Reading a binder interface on a tautomerase-like bacterial protein

The starting design is a minibinder, a single 82-residue chain whose third and fourth helices, with the loop between them, lie against the target. The target is a tautomerase cis-CaaD-like domain-containing protein from bacteria, and the sequence shown may be only one domain of it.

Target sequence: MPLWKVYHPTNAFSAEDKQELAEKITNAYAGIPIPKFYAVVIFEELVKGNCFVGGVRNDKFIRFRVDHIARTLPGPILREWWMRTLEEVIAPFIKERGFDWEISIDETPCDLWTLQGEIPPPFESMAEKRWVEENKASPYTYQEKLPAGHFLLTPGVTG

Starting binder sequence: SGYEKDVEEIVEEVKQMYKNGDKSEESFERVENKIAELSKEFQEDALIIAVKLMDGIKKETGMFSEYKNRLVRAMLRLAYHQ

A model of the two together, with the target as the first chain:
């Protein structure tokens, strides 16, 4: 679901910083919820002189590109809240260290996405709940695509 | 105005659960029911109420707390029903 690409200059982050930030990013999605293994964080190191902001070299700039695959936030109130939440997550590593930065999120379709060869299950489905609990992808039935707690779910419901 | 006192009371209840280490299903259900009742009473404000609750609970219990995480799901469900 979330892919985070963190473009940063050489020496911006230690190995410990990368571990901590990746964990905090992953934990920011725990309340949605999604399986933890959906969260992928990639650090892209840029040699100094390879980042320009407003046409000016900036070796203290961090760029976060985020893809939210198969999930959207409805309306500007929740979108603003989510961005404020993510700003709090990154602040100890970015703002509090004197970097300039920018973060943006692209929302992409659910039907061009696979994980470990599986099509990821619908939001709040029985299969998604199981993937959250197991923290791994596994095969699921058509019936498991229905919402968790759906009263019409019985053995033999056709897909 | 109409819902602000109720929001403060819900946040305070969750704050007390956090301080006491109360993770019982009964306490979460009680809070979730209060949130649902408040959102039904103030249907046009349900999204604003959800955001205020999420911010207040996050402030009192922490961004990564089990209390915030458990109740965020309940509040997002209310937001999606609007």
């Amino acid at each position: 679901m979330p892919l985070w690409k963190v473009y940063h200059p050489t020496n911006a982050f230690s190995a410990e910083d990368k571990q901590e930030l990746a964990e905090k990013i992953t934990n920011a999605y725990a309340g949605i919820p999604i399986p933890k293994f959906y969260a992928v964080v990639i650090f892209e190191e840029l040699v100094k002189g390879n980042c320009f902001v407003g046409g000016v070299r900036n070796d203290k700039f961090i760029r976060f590109r985020v893809d939210h695959i198969a999930r959207t936030l409805p309306g500007p109130i929740l979108r603003e809240w989510w961005m404020r939440t993510l700003e709090e997550v990154i602040a100890p590593f970015i703002k509090e260290r004197g970097f300039d930065w920018e973060i943006s999120i692209d929302e992409t379709p659910c039907d061009l996405w696979t994980l470990q060869g599986e099509i990821p299950p619908p939001f709040e489905s029985m299969a998604e709940k199981r993937w959250v609990e197991e923290n791994k992808a596994s095969p699921y039935t058509y019936q498991e695509k229905l919402p968790a707690g759906h009263f019409l779910l019985t053995p033999g419901v056709t897909g | 105005s109409g819902y602000e006192k109720d929001v403060e009371e819900i946040v305070e209840e969750v704050k007390q659960m956090y301080k006491n280490g109360d993770k019982s299903e009964e306490s979460f259900e009680r809070v979730e029911n209060k949130i649902a009742e408040l959102s039904k009473e103030f249907q046009e404000d349900a999204l604003i109420i959800a955001v205020k609750l999420m911010d207040g609970i996050k402030k009192e219990t922490g961004m990564f707390s089990e209390y915030k995480n458990r109740l965020v799901r309940a509040m997002l469900r209310l937001a999606y029903h609007q």

The structures and binding effects described here are all computed predictions, not laboratory measurements.

On the binder's helix 3, Leu47 and Val51 rest on the target's Ile77, with Leu47 also touching Leu78 and Val51 reaching Trp81. Met54 covers Trp81 too. Asp55 hydrogen-bonds to Trp81 and forms a salt bridge with the target's Arg84, while Lys58 pairs with its Glu88. In the binder's loop, Met63 sits on the target's Glu88 and Val89, and Phe64 on its Lys24 and Asn27. Along the binder's helix 4, Asn69 lies against the target's Ala30 and Gly31, Val72 against Gly31, Arg73 against Pro33 and Leu76 against Leu78. Arg77 forms a salt bridge with the target's Glu124. Tyr80 rests on its Pro74 and hydrogen-bonds to the backbone of its Thr72. This design is the first parent; each trial is compared with the parent of the moment.

I'm tempted to drop the variant with tyrosine in place of Arg73, glutamate in place of Leu76 and lysine in place of Arg77. Would that mean missing a better binder? No, drop it; predicted binding declines, and the parent stays. In the parent, these helix 4 residues meet the target's Pro33, Leu78 and Glu124 respectively. The model offers no dependable placement for the variant. Glutamate puts charge where an oily side chain met Leu78, which may hurt, but the three substitutions cannot be separated.

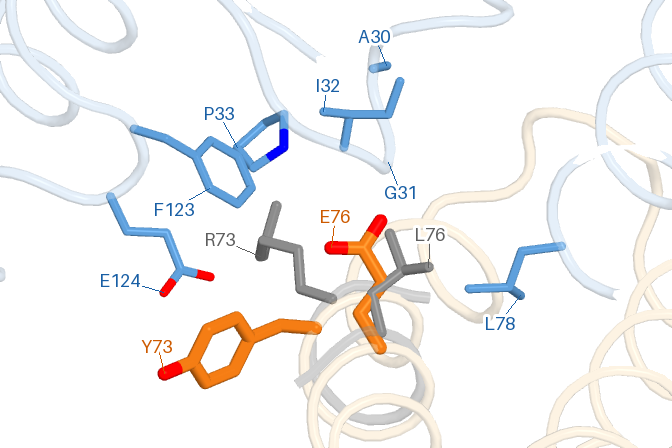
Tyrosine in place of Arg73 and glutamate in place of Leu76, laid onto the earlier pose, with old side chains gray, new ones orange and target residues including Pro33, Leu78 and Glu124 blue. The close-ups each come from a single predicted structure, whose polar contacts are dashed; the discussion ignores those that don't recur across predictions.

True or false: relative to the parent, isoleucine in place of Val51, glutamate in place of Met54 and lysine in place of Tyr80 would favor binding to the target. False; the prediction is that they disfavor it, so the parent is unchanged. Val51 and Met54 both cover the target's Trp81, and Tyr80 meets its Thr72 and Pro74. A charged glutamate is a poor match for the ring of Trp81, a possible reason for the decline, though the trial does not show which substitution matters.

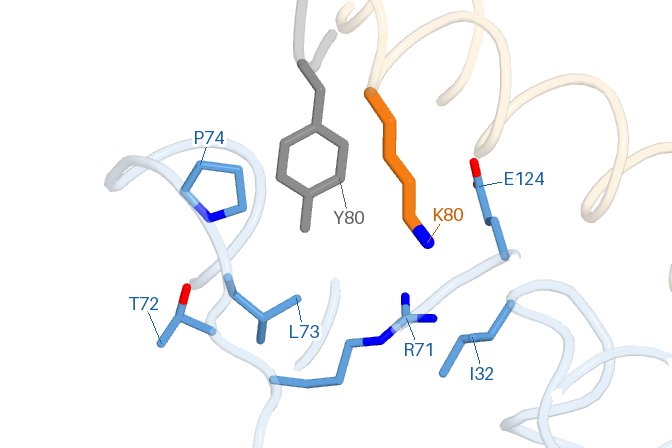
Lysine in place of Tyr80, near the target's Thr72, Leu73 and Pro74.

Is proline in place of Asn69 expected to be affinity-enhancing or affinity-reducing? Expected to be reducing; the parent is kept. Asn69 sits on helix 4 against the target's Ala30 and Gly31. Proline is rigid and lacks asparagine's polar side chain, so it may suit this spot less well. The variant's own contacts cannot be read with confidence.

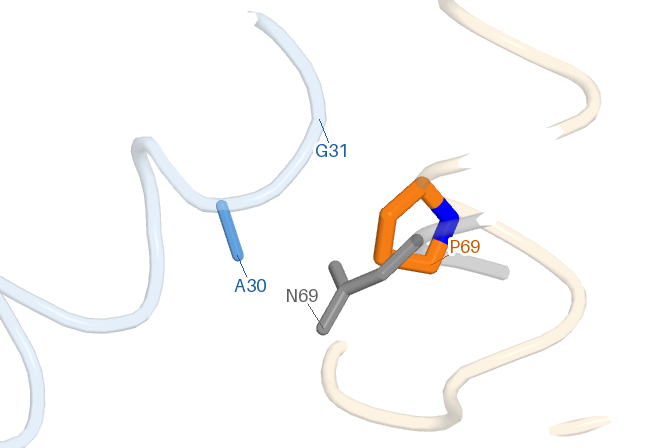
Proline in place of Asn69, beside the target's Ala30 and Gly31.

If aspartate in place of Asn69 were the only difference from the parent, would binding remain the same? No, it is predicted to decrease, and the parent carries on. Aspartate is close to asparagine in size but brings a negative charge. That charge may be unwelcome beside Ala30 and Gly31 of the target, where asparagine is polar yet neutral. Again, the new side chain has no reliable modelled position.

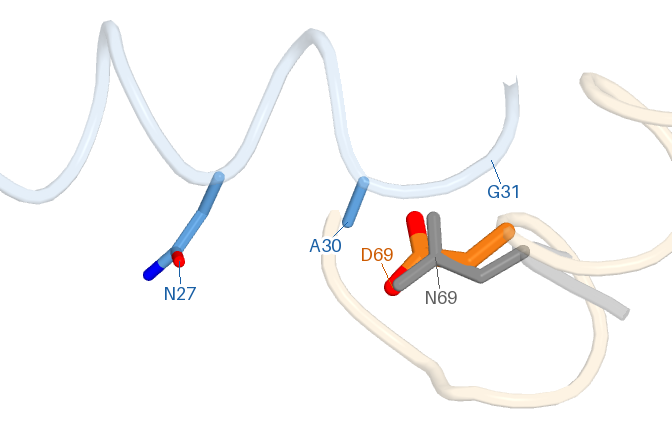
Aspartate in place of Asn69, with the target's Asn27, Ala30 and Gly31.

Up, down, or flat: predicted binding after phenylalanine in place of Lys58? Down, so Lys58 remains in the parent. On helix 3, this lysine forms a salt bridge with the target's Glu88. Phenylalanine is uncharged and cannot replace that pairing, which is a likely part of the loss, although the variant's actual pose is uncertain.

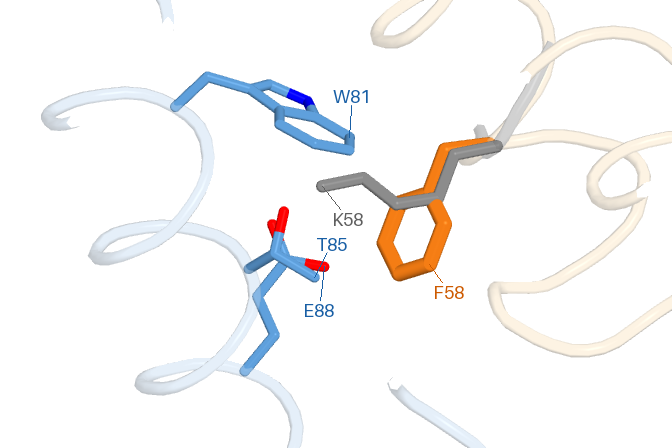
Phenylalanine in place of Lys58, laid onto the earlier pose, near the target's Trp81, Thr85 and Glu88.

I'm tempted to drop isoleucine in place of Asn69 from the panel. Would that mean missing a better binder? No, drop it; binding is expected to decline, and the parent holds. Isoleucine is bulkier than asparagine and has no polar group. With proline and aspartate also predicted to be worse here, the inference is that a compact, neutral, polar side chain suits the surface around the target's Ala30 and Gly31. The model does not settle where isoleucine would lie.

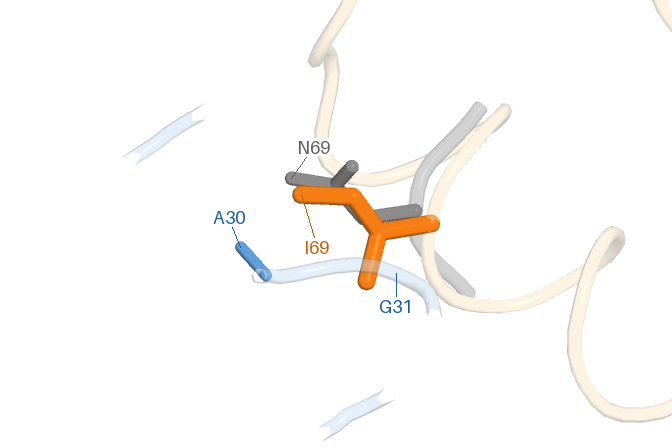
Isoleucine in place of Asn69, laid onto the earlier pose, beside the target's Ala30 and Gly31.

True or false: relative to the parent, valine in place of Asp55 would favor binding to the target. False; it is predicted to disfavor binding, and the parent keeps its aspartate. Asp55 on helix 3 hydrogen-bonds to the target's Trp81 and forms a salt bridge with its Arg84. Valine can do neither through its side chain, so lost polar pairing plausibly explains the decline, even without a trustworthy pose for the variant.

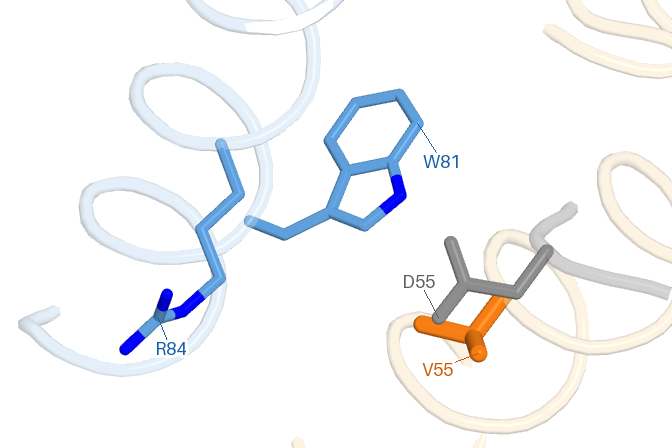
Valine in place of Asp55, facing the target's Trp81 and Arg84.

Is glutamine in place of Asp55 expected to be affinity-enhancing or affinity-reducing? Expected to be reducing, so the parent does not change. Glutamine stays polar and could still hydrogen-bond, but it has no negative charge to offer the target's Arg84. Together with the valine result, this suggests that the charge itself matters. The variant's contacts remain unresolved.

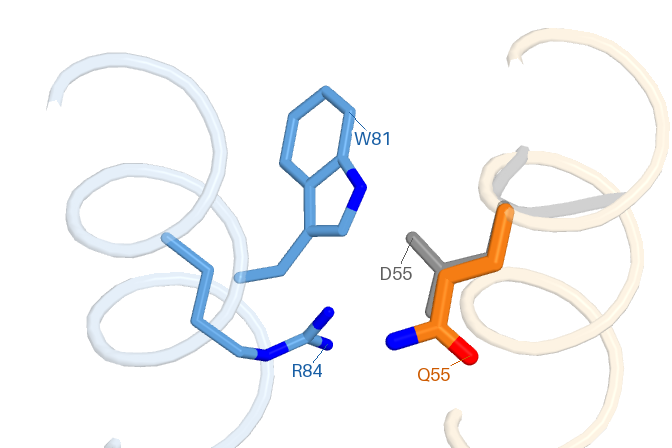
Glutamine in place of Asp55, laid onto the earlier pose, facing the target's Trp81 and Arg84.

If leucine in place of Lys52, tyrosine in place of Phe64 and serine in place of Arg77 were the only differences from the parent, would binding remain the same? Yes, it is predicted to remain about the same, and the parent is retained. Position 52 has no steady target contact before or after. Tyr64 keeps Phe64's packing on the target's Lys24 and Asn27 and adds a hydrogen bond to the backbone of Lys24. Ser77 gives up the salt bridge with Glu124 and instead meets Leu152, hydrogen-bonding to its backbone. Gains and losses may offset each other, but the group does not reveal their shares.

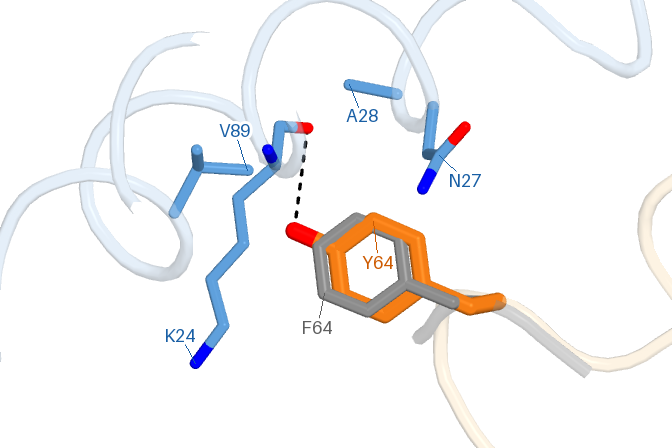
Tyrosine in place of Phe64, near the target's Lys24, Asn27, Ala28 and Val89.

Up, down, or flat: predicted binding after histidine in place of Tyr80? Flat, and the parent keeps tyrosine. Tyr80, toward the end of helix 4, rests on the target's Pro74 and hydrogen-bonds to the backbone of Thr72. His80 holds no steady contact with the target, yet the forecast barely moves. The contacts do not explain why their loss costs so little.

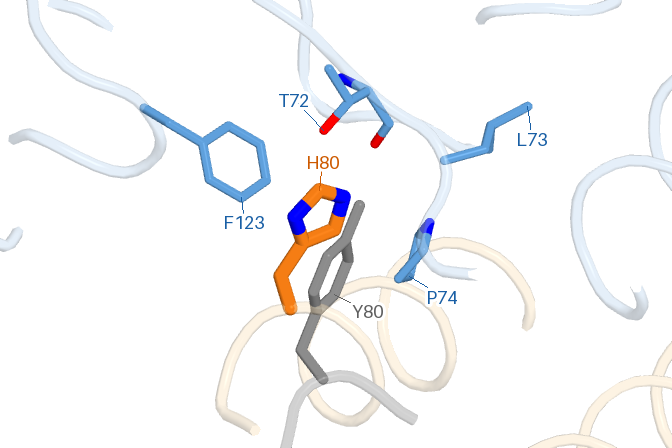
Histidine in place of Tyr80, near the target's Thr72, Leu73, Pro74 and Phe123.

I'm tempted to drop the variant with isoleucine in place of Val7, asparagine in place of Leu47 and asparagine in place of His81. Would that mean missing a better binder? Yes, keep it; it is predicted to bind better, and it becomes the new parent. Positions 7 and 81 have no steady target contact in either version. Asn47 still packs on the target's Ile77 and Leu78, while the unchanged Ile48 now reaches Ile77 and Leu76 reaches Ile32. Those added oily contacts may help, but no single substitution can take the credit.

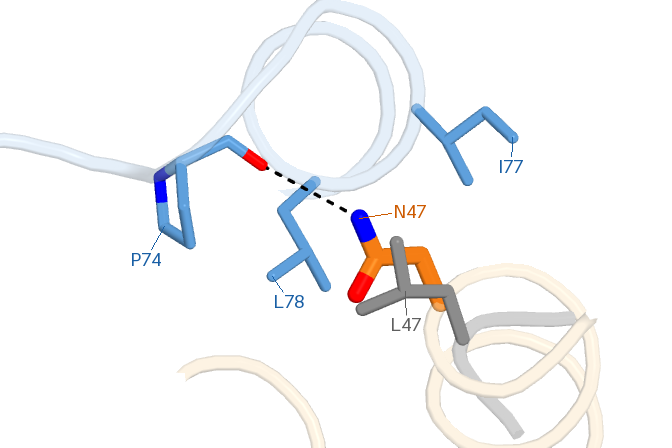
Asparagine in place of Leu47, against the target's Pro74, Ile77 and Leu78.

True or false: relative to the new parent, tyrosine in place of Phe64 would favor binding to the target. True, by prediction, and this variant becomes the parent. Now tested alone, Tyr64 keeps the packing on the target's Lys24 and Asn27 and gains a hydrogen bond to the backbone of Lys24. The ring is retained and a polar hydroxyl is added, which plausibly accounts for the improvement.

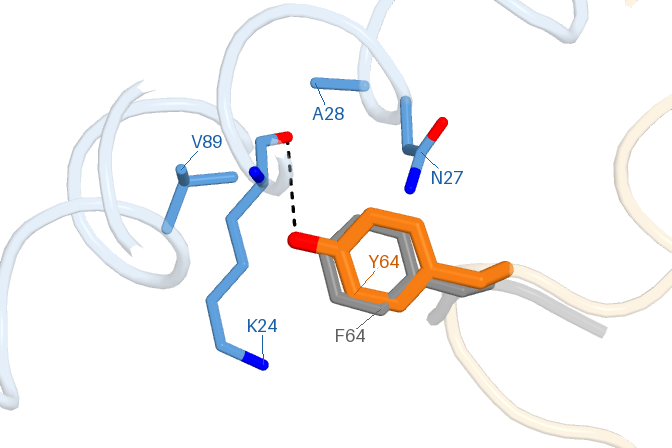
Tyrosine in place of Phe64, with the target's Lys24, Asn27, Ala28 and Val89.

Is tyrosine in place of Lys68 expected to be affinity-enhancing or affinity-reducing? Expected to be enhancing, and by a large margin; it enters the parent. Lys68, on helix 4, has no steady target contact, and Tyr68 only grazes the target's Trp81 and Thr85. Meanwhile Asp55 loses its hydrogen bond to Trp81, and Lys58 comes near the like-charged Arg84. An aromatic ring may suit the neighborhood of Trp81 better than a charged lysine, but these contacts do not account for so large a gain.

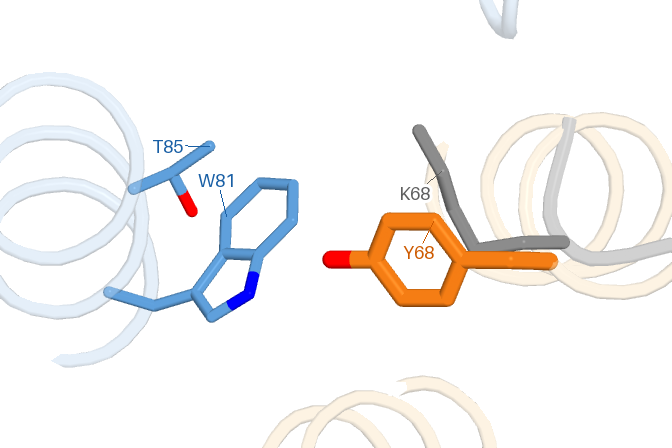
Tyrosine in place of Lys68, near the target's Trp81 and Thr85.

If methionine in place of Lys58 were the only difference from the parent, would binding remain the same? No, it is predicted to decrease greatly, so the parent keeps lysine. Met58 packs on the target's Trp81 and Thr85 but loses the salt bridge with Glu88. Elsewhere, Asp55 loses its salt bridge with Arg84 and Asn47 leaves Ile77 and Leu78, while Val51 gains Leu78 and Met63 gains Ala28. As with phenylalanine, the missing positive charge is a likely part of the problem; new oily contacts do not make up for it.

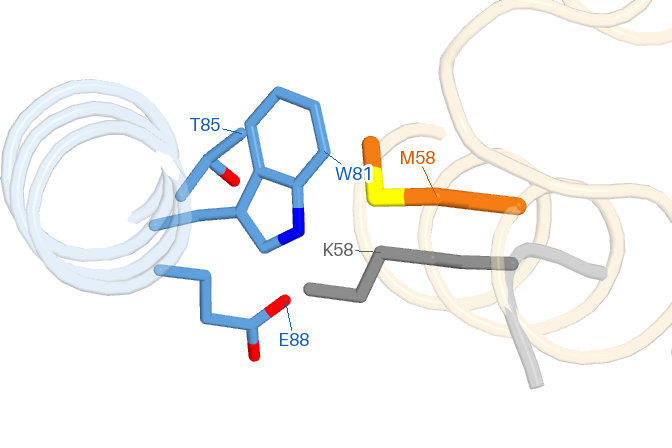
Methionine in place of Lys58, near the target's Trp81, Thr85 and Glu88.

Up, down, or flat: predicted binding after phenylalanine in place of Tyr80? Down, and steeply; the parent stands. Phenylalanine lacks tyrosine's hydroxyl, and the hydrogen bond to the backbone of the target's Thr72 disappears. The whole modelled pose shifts: Phe80 packs among Met1, Ile32, His68, Arg71, Leu73 and Trp82 of the target, while the binder's Asn69 leaves Ala30 and its Arg73 leaves Pro33. The altered seating may matter more than the lost hydrogen bond, since histidine also loses that bond at little predicted cost.

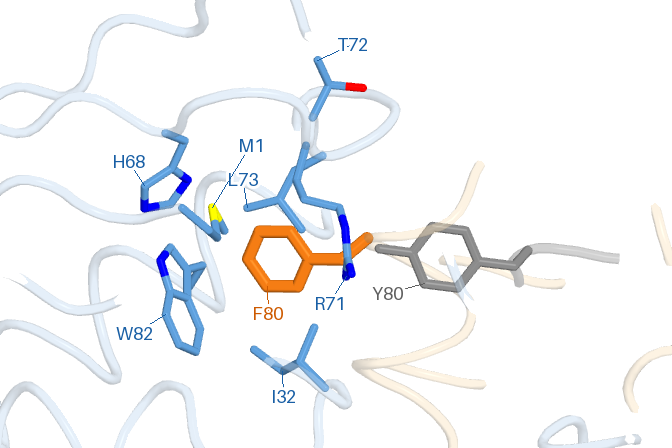
Phenylalanine in place of Tyr80, with the old binder laid onto the new pose and the target's Met1, Ile32, Leu73 and Trp82 among the residues drawn.

I'm tempted to drop the variant with leucine in place of Tyr68, asparagine in place of Arg73 and leucine in place of Tyr80. Would that mean missing a better binder? No, drop it; binding is predicted to decline sharply, and the parent remains. In the parent, Tyr68 skims the target's Trp81 and Thr85, Arg73 packs on Pro33, and Tyr80 meets Thr72 and Pro74. The substitutions remove two aromatic rings and a positive charge, any of which could contribute. With no firm pose, the loss cannot be divided among them.

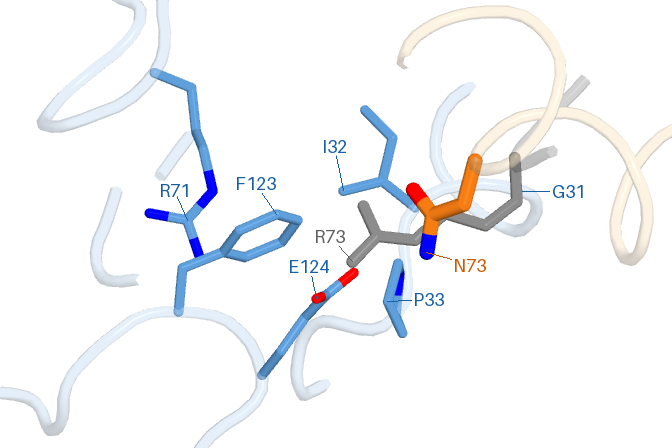
Asparagine in place of Arg73, near the target's Ile32, Pro33 and Glu124.

True or false: relative to the parent, proline in place of Glu66 would favor binding to the target. False; binding is predicted to be essentially unaffected, and the parent keeps glutamate. Position 66, near the start of helix 4, has no steady target contact with either residue. That fits the flat result.

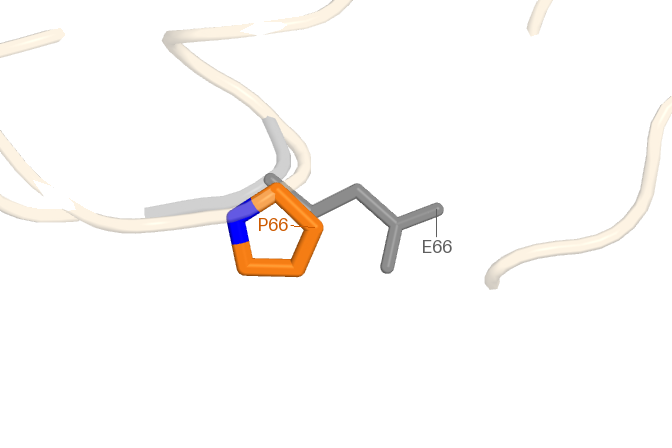
Proline in place of Glu66, with no target residue close enough to be drawn.

The best design overall is therefore the parent that gained Tyr68. It also carries Ile7, Asn47, Tyr64 and Asn81, and its predicted binding is far better than that of the starting design.

Final binder sequence: SGYEKDIEEIVEEVKQMYKNGDKSEESFERVENKIAELSKEFQEDANIIAVKLMDGIKKETGMYSEYYNRLVRAMLRLAYNQ

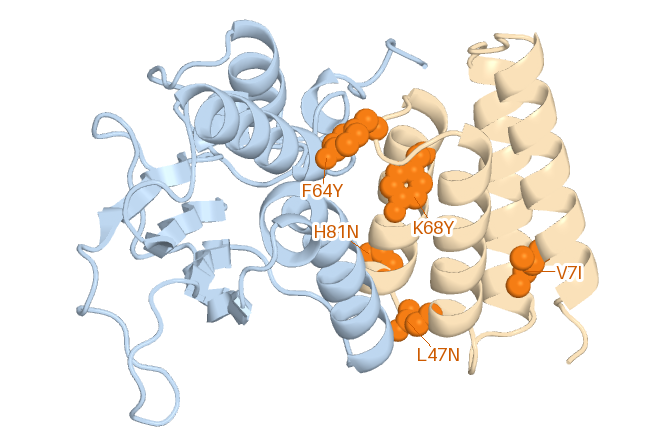
The whole final complex, with the target pale blue, the binder pale orange and the side chains that differ from the start shown as orange spheres.

What does this target want from a binder? The predictions favor opposite charges facing its helix: a negative side chain at binder position 55 for Arg84, and a positive one at 58 for Glu88. Neutral replacements at either position are predicted to weaken binding. At 69, beside the target's Ala30 and Gly31, they favor asparagine over proline, aspartate or isoleucine. At 64, they favor an aromatic ring with a hydroxyl, which packs on Lys24 and Asn27 and hydrogen-bonds to the backbone of Lys24. Tyrosine is also strongly favored over lysine at 68, though the reason is unclear.

Position 80 calls for caution: tyrosine is a sound choice, histidine looked neutral in an earlier parent, and phenylalanine is predicted to be much worse. Val51 and Met54 offer oily cover for Trp81, while Arg73 and Arg77 meet Pro33 and Glu124, but their individual worth is untested. The same doubt applies to Asn47, which arrived with two other substitutions. The main things to avoid are giving up the charges at 55 and 58 for oily contact, and assuming that more packing always means better predicted binding.